User: One leucine, on a strand of glucosamine 6-phosphate N-acetyltransferase from Decapoda, has a designed minibinder's strand, loop and helix gathered around it. Here are the sequences.

Target: MGAPDVQKVSVGPETAEDPLFDPQLLAGLDWSDVKHMKGGVTSSSPGPGLRVRPLCKADYDRGFLQLLAQLTKVGEISREKFEERFELMRGSSGHYYITVVEDEERGTVIASATLACELKFIRGCTKRGRLEDVVVSDQYRGRQLGKLIVTTINLLAHHVGCYKLGLDCRDE

Starting binder: QEPFELELHLYSSSSSSSSDDDGGIDFSALSEDALKSIFSEDEVKKARKRHHHHHSESLSSILLLLFIIFFEELKEDFKNR

Here is the predicted structure of the unmutated complex.
Amino acid sequence: MGAPDVQKVSVGPETAEDPLFDPQLLAGLDWSDVKHMKGGVTSSSPGPGLRVRPLCKADYDRGFLQLLAQLTKVGEISREKFEERFELMRGSSGHYYITVVEDEERGTVIASATLACELKFIRGCTKRGRLEDVVVSDQYRGRQLGKLIVTTINLLAHHVGCYKLGLDCRDE
Amino acid sequence: QEPFELELHLYSSSSSSSSDDDGGIDFSALSEDALKSIFSEDEVKKARKRHHHHHSESLSSILLLLFIIFFEELKEDFKNR
Repeated sequence: MGAPDVQKVSVGPETAEDPLFDPQLLAGLDWSDVKHMKGGVTSSSPGPGLRVRPLCKADYDRGFLQLLAQLTKVGEISREKFEERFELMRGSSGHYYITVVEDEERGTVIASATLACELKFIRGCTKRGRLEDVVVSDQYRGRQLGKLIVTTINLLAHHVGCYKLGLDCRDE
Repeated sequence: QEPFELELHLYSSSSSSSSDDDGGIDFSALSEDALKSIFSEDEVKKARKRHHHHHSESLSSILLLLFIIFFEELKEDFKNR
């Protein structure tokens, strides 16, 4: 009686670790009109050893909070508090799409951006999206990751039914 | 069917008053650090050459210019959606 040998040990690319939102939303993005990315880079082919995917719970251990700390004060956040906030966001279907770039060789999150949505009844039950918390690791600048992640969020906003994506930028 | 709209809101956070109370609503706006992460040093250098007759242009001004150009590229790419 053979127990099925269950596991190939390659779990990394699959994001089986509790994604914040359905990864198929990223797989379904239509990059055909995007002309500004050098080398034809897309969220499906972001560069060697790189992967674009939803935030997942294990990203607590992959440097996600340390990456966000480049933007602003994050403070000390326990794993329990991180996971509690994560579950609140995941349970708010259609509101939060935090998307990351992972360096698969190092197992670290090196870029992040948030699509935050307001659900509306107007326009046939549409959404309004906001781009928030865009950050790229200091050690990975110059690889178009910022343009990649912002473009990914713009495509995602359209894909999940936003009529508008707003970006706020200080004029100084 | 309404077309998808990509909107950029430029705002000044510096009133000349040094207020610690910013009204309680801080957007996670595109910060200078975020803009630095979007554009390479080579892109900044090329933009400075294009505008070098403005010897006093700050890094922040160049980054904002680069972002506005990028934003217009995004808008153009999405005009038919």

How do they fit together?

Model: That is the target's Leu167. The binder's strand pairs with the target's backbone from Tyr163 to Asp171, while its last helix lies against the target's His36 and the helix carrying Val150 and Asn154. Structures and binding changes here are all computed, with nothing measured in a lab. Each trial mutates the template, meaning the best binder so far.

User: What do Glu5Lys, Leu6Arg and Ser40Glu do?

Model: They are expected to hurt badly, and no reliable pose emerges. In the template's strand, Glu5 lies against the target's Lys164, and Leu6 against its Asn154, Leu165 and Leu167. Loop residue Ser40 only grazes the target's Gly142. Putting arginine among leucines is a plausible cost, though the mutations cannot be separated.

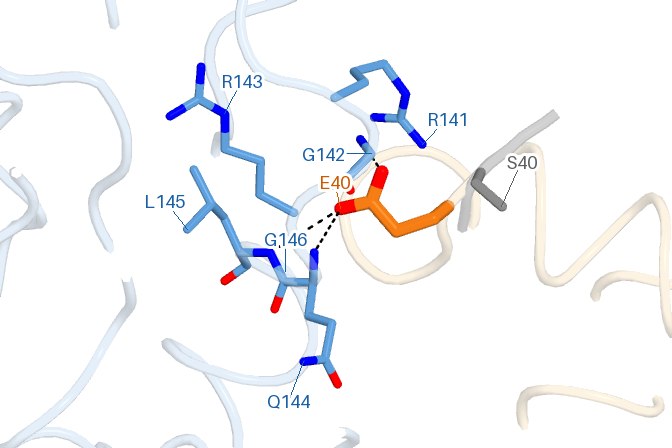
Ser40Glu near the target's Arg141 to Gly146, with the old side chain gray, the new one orange and target residues blue. The close-ups each come from a single predicted structure, whose polar contacts are dashed; the text counts only contacts that most of the models share.

User: And Leu8Ile, Phe70Gln and Arg81Lys?

Model: This set should also hurt greatly, leaving the binder's placement uncertain. The strand's Leu8 normally touches the target's Leu167, helical Phe70 covers its His36, Lys147 and Val150, and terminal Arg81 forms salt bridges with its Asp30 and Asp33. Polar glutamine may replace the aromatic ring poorly.

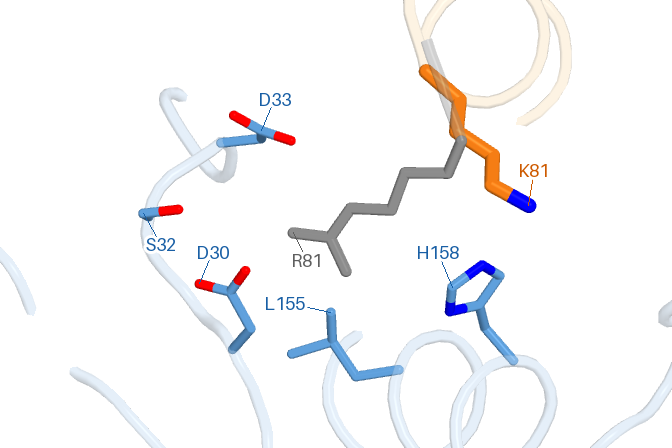
Arg81Lys, overlaid on the template's pose, near the target's Asp30, Asp33 and His158.

User: What about Tyr11Lys, Ser12His and Leu30Tyr?

Model: A large loss is expected, again without a dependable structure. Tyr11 ends the template's strand against the target's Asp168 to Arg170, with Ser12 at the fringe. Loop residue Leu30 nestles among the target's Val134, Leu167 and Cys169, where tyrosine might be too bulky.

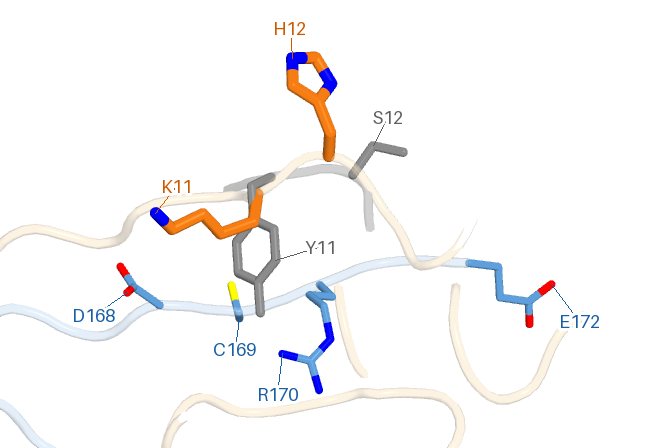
Tyr11Lys and Ser12His beside the target's Asp168, Cys169, Arg170 and Glu172.

User: How do Glu5Asp and Glu73Ser fare?

Model: They are expected to make little difference, so the template stays. Asp5 keeps the backbone hydrogen bonds to the target's Tyr163 and Leu165, and Ser73, on the last helix, still touches its His36. Neither position appears to need glutamate's length.

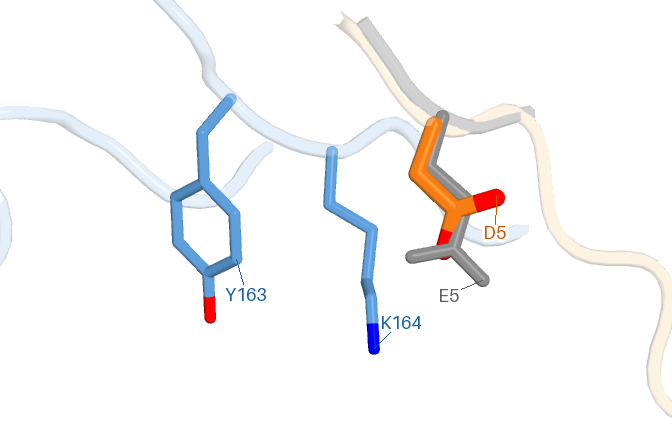
Glu5Asp beside the target's Tyr163 and Lys164.

User: What happens with Glu57Leu and Phe67Met?

Model: The pair is expected to help and becomes the template. Loop position 57 has no lasting target contact either way. On the last helix, Phe67 presses against the target's Leu167, whereas flexible Met67 only brushes Leu167 and Cys169. The binder's Leu74 and Asn80 gain hydrogen bonds, but these also appear in the neutral previous trial, so the contacts do not readily explain the gain.

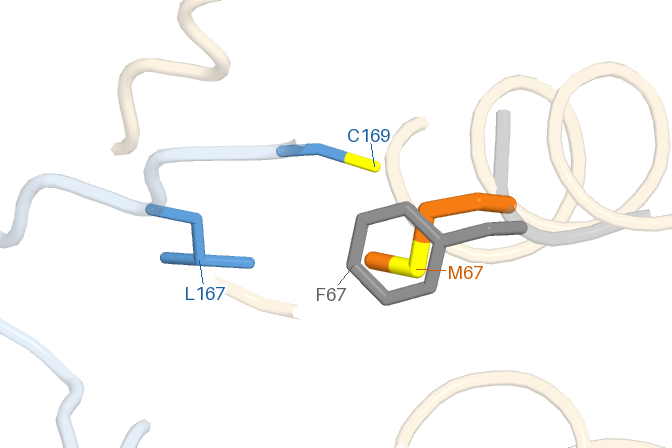
Phe67Met near the target's Leu167 and Cys169.

User: And Leu6Ile, Leu8Tyr and Asp77Glu?

Model: Together they are predicted to hurt severely. Ile6 keeps the target's Asn154 but loses Leu165 and Leu167, while Tyr8 still meets Leu167. On the last helix, Glu77 adds hydrogen bonds to the backbone of the target's Lys35 and His36. Isoleucine branches nearer the backbone than leucine, which may explain the lost packing.

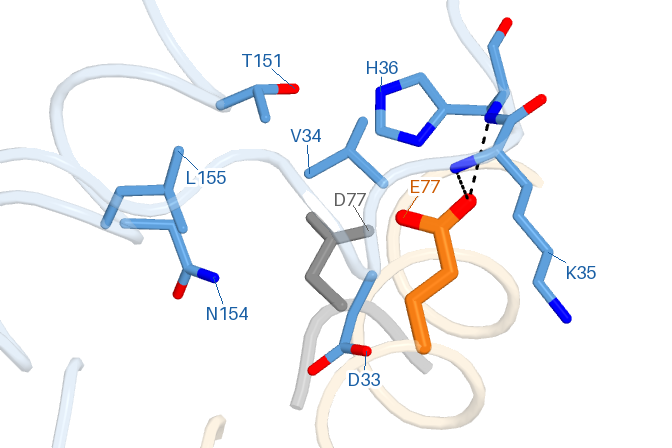
Asp77Glu near the target's Val34, Lys35 and His36.

User: What about Leu8Tyr with Phe27Glu?

Model: That is expected to hurt, though less drastically. Tyr8 retains the target's Leu167, and loop position 27 retains its Thr72. However, the binder's Leu6 slips off Leu167 and its Tyr11 off Cys169. The larger ring at position 8 may disturb its neighbours, although Phe27Glu could contribute.

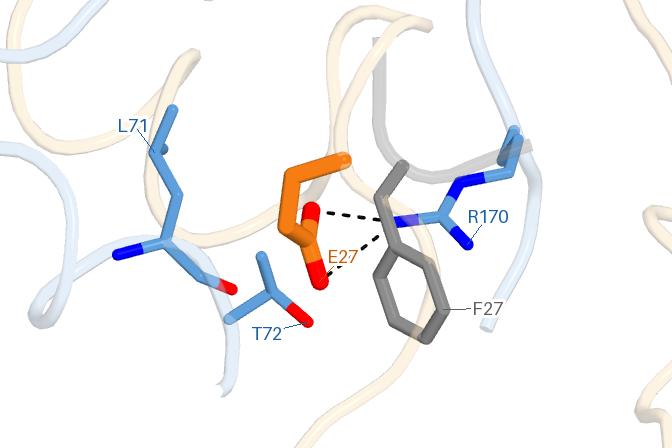
Phe27Glu near the target's Leu71, Thr72 and Arg170.

User: And Leu6Ile, Leu8Tyr and Ala34Ser?

Model: They should hurt heavily, and the modelled arrangement is unreliable. Ala34, on the template's second helix, merely skims the target's Val134. Both trials combining Ile6 and Tyr8 fare very poorly, which points toward the strand's leucines.

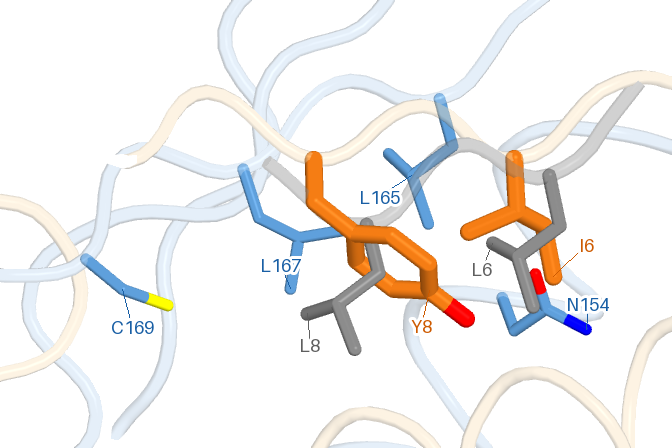
Leu6Ile and Leu8Tyr near the target's Asn154, Leu165, Leu167 and Cys169.

User: What comes of Glu5Leu, His9Ile and Glu73His?

Model: Expect them to hurt substantially. The strand's backbone pairing survives, Leu5 adds packing on the target's Tyr163, and His73 still meets its His36. But Ile9 cannot make histidine's side-chain hydrogen bond to the target's Asp168. That loss, or removing the negative charge beside the target's Lys164, could be responsible.

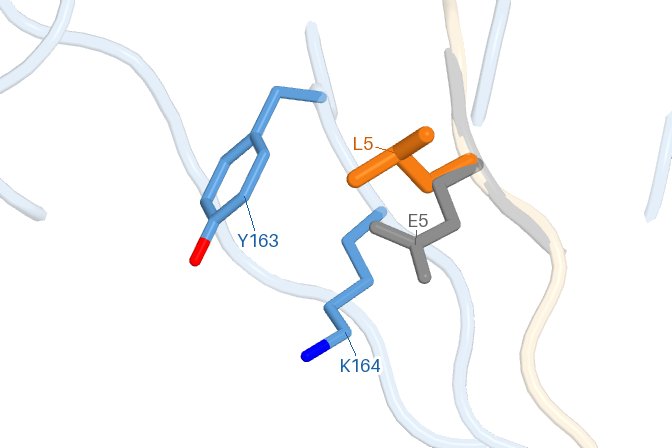
Glu5Leu beside the target's Tyr163 and Lys164.

User: How about Leu10Ile and Phe70Leu?

Model: These are expected to hurt. On the strand, Ile10 only grazes the target's Cys169, where leucine packs properly. Leu70 keeps the target's Lys147 but loses His36 and Val150, suggesting that spanning this patch takes a broad ring. Either loss could matter.

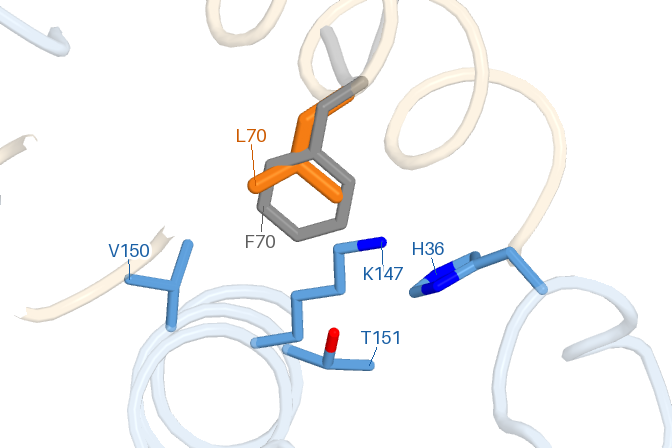
Phe70Leu near the target's His36, Lys147, Val150 and Thr151.

User: And Glu5Tyr, Leu35Ile and Phe78Gln?

Model: The prediction is that they hurt greatly, with no trustworthy complex to inspect. In the template, Glu5 adjoins the target's Lys164, Leu35 reaches from the second helix to its Cys169, and Phe78 rests on its Asn154, Leu155 and His158 from the last helix. Losing the charge or the hydrophobic fit might explain it.

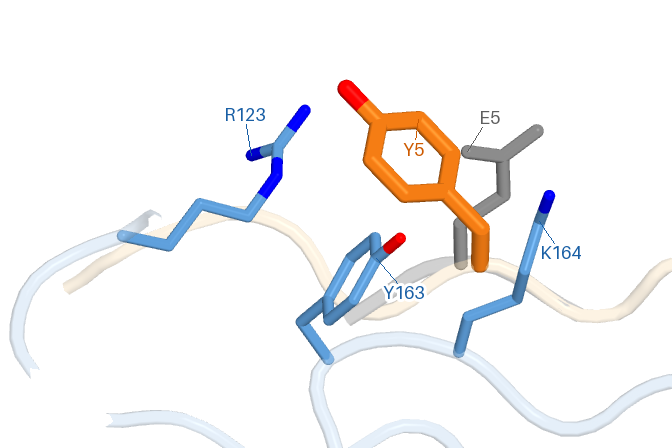
Glu5Tyr near the target's Arg123, Tyr163 and Lys164.

User: What do Leu35Ser, Phe39Trp and Leu64Phe do?

Model: They too are expected to hurt badly, and the binding position is unresolved. The template's Leu35, loop Phe39 and helical Leu64 touch the target's Cys169, Lys147 and Asp171, respectively. Serine removes hydrophobic bulk while the other mutations add it, so both gaps and crowding are possible.

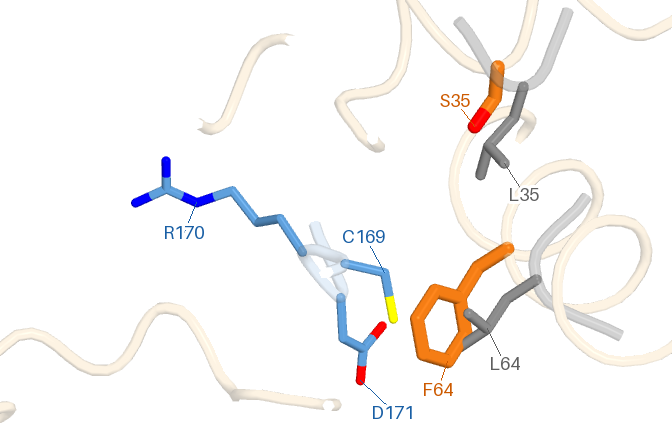
Leu64Phe and Leu35Ser near the target's Cys169, Arg170 and Asp171.

User: And Ile25Lys, Ala29Leu and Glu43Asp?

Model: Predicted binding is essentially unchanged, and the template stands. In the long loop, position 25 loses a faint touch on the target's Arg170, while Leu29 meets its Asp168 as alanine does. On the third helix, the shorter Asp43 gives up the salt bridge to the target's Lys147, so that bridge seems dispensable here.

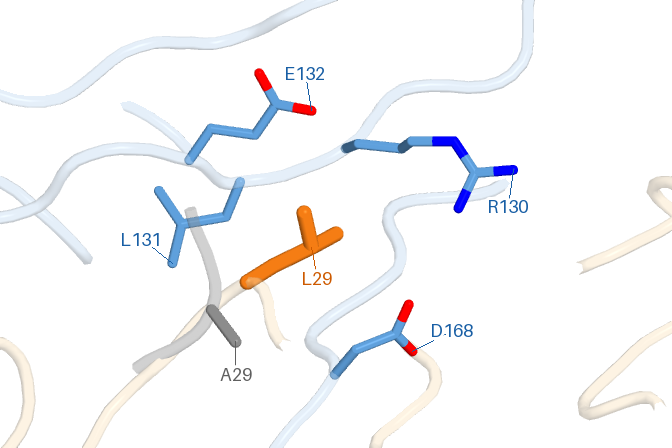
Ala29Leu near the target's Arg130, Glu132 and Asp168.

User: What about His9Tyr and Ala34Met?

Model: This pair is expected to hurt sharply. Tyr9 keeps the backbone pairing and rests on the target's Asp168, but loses the hydrogen bond to it, as Ile9 does. Met34 packs against the target's Val134 while the binder's Leu30 loses that contact, so methionine may be displacing a useful neighbour.

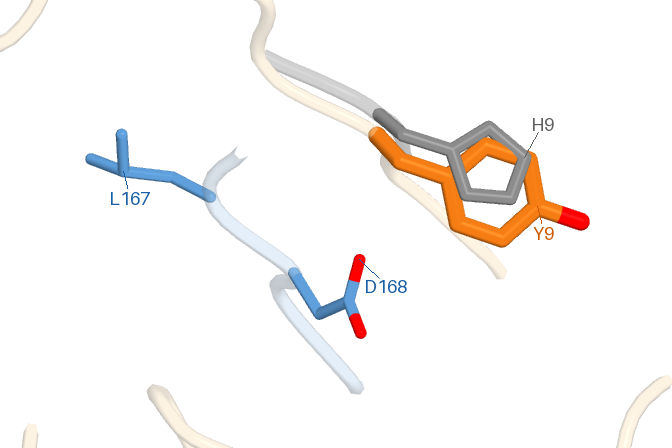
His9Tyr beside the target's Leu167 and Asp168.

User: How do Glu2Tyr, Asp33Glu and Arg81Gln turn out?

Model: They are expected to help, and all three enter the template. Near the N-terminus, Tyr2 trades a salt bridge with the target's Arg123 for packing against it. The binder's Glu33, on the second helix, loses a backbone hydrogen bond to the target's Arg141. Gln81 replaces salt bridges to the target's Asp30 and Asp33 with a hydrogen bond to the latter. Exposed salt bridges often contribute little, and the binder's Asp26 and Ser28 now engage the target's Arg130, but no single mutation can be credited.

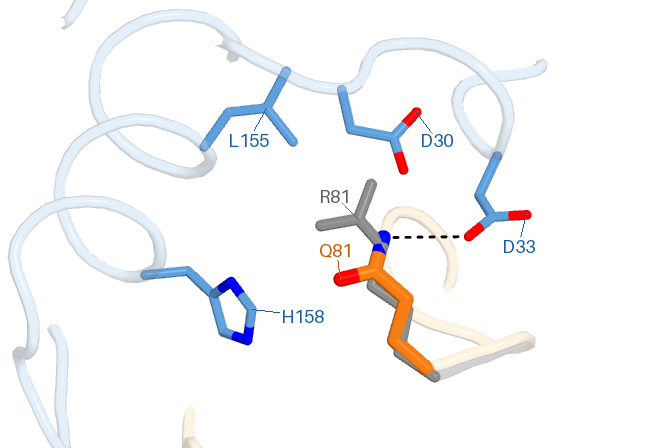
Arg81Gln near the target's Asp30, Asp33, Leu155 and His158.

User: And Leu64Ile with Asp77Glu?

Model: These should hurt. Ile64 still touches the target's Asp171, and Glu77 again reaches the backbone of its Lys35 and His36. Meanwhile, the binder's Met67 loses Leu167, its Glu73 loses His36 and its Ser28 loses the bond to Arg130. The last helix may be shifting, offsetting the added hydrogen bonds.

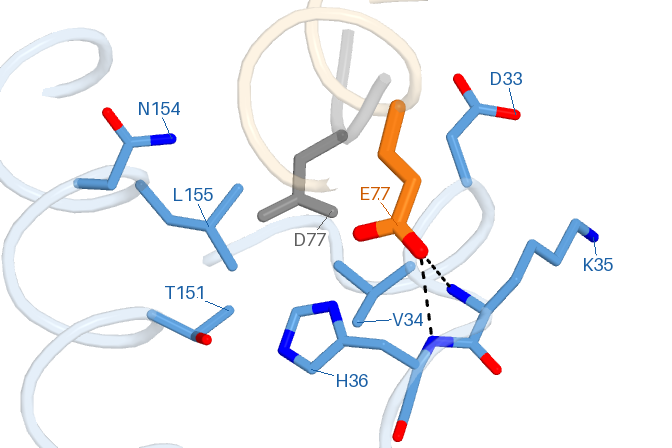
Asp77Glu among the target's Val34, Lys35, His36 and Asn154.

User: What about Gln1Gly and Ala34Ser?

Model: They are expected neither to help nor to hurt appreciably, and are not kept. Position 1 stays clear of the target, while Ser34 keeps touching the target's Val134 and adds a hydrogen bond to its backbone. This tolerance suggests that the earlier Ala34Ser trial suffers mainly from its strand mutations.

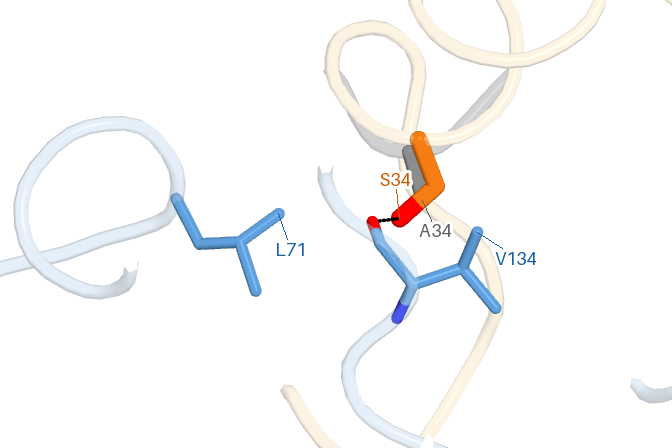
Ala34Ser near the target's Leu71 and Val134.

User: Which design comes out best, and what does this target want?

Model: The best carries Glu2Tyr, Asp33Glu, Glu57Leu, Phe67Met and Arg81Gln. It has a confidently modelled interface and is predicted to bind better than the start.

Final binder: QYPFELELHLYSSSSSSSSDDDGGIDFSALSEEALKSIFSEDEVKKARKRHHHHHSLSLSSILLLLMIIFFEELKEDFKNQ

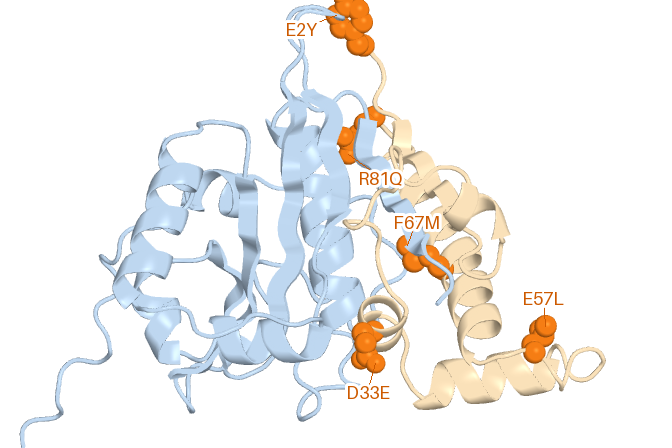
The whole final complex, with the target pale blue, the binder pale orange and side chains that differ from the start as orange spheres.

The predictions favor a binder strand paired with the target's Tyr163 to Asp171, with leucines at positions 6, 8 and 10 covering its Leu165, Leu167 and Cys169. Glu7 supplies salt bridges to the target's Arg128 and Lys164, though no trial varies it. An acidic residue at binder position 5 and histidine at 9 fare best, although the final model lacks a steady His9 bond to the target's Asp168.

Around the strand, they favor the binder's Leu30 against the target's Val134 and Cys169, leucine at 35, a small residue at 34 and aspartate at 77. Methionine suits position 67 beside the target's Leu167, and phenylalanines at 70 and 78 suit the target's helix. Salt bridges from binder positions 2, 43 and 81 appear optional.

Because the mutations come in groups, these preferences are inferences. The predictions argue against swapping interface leucines for isoleucine or charged residues, crowding them with larger side chains, or replacing those phenylalanines with smaller or polar ones.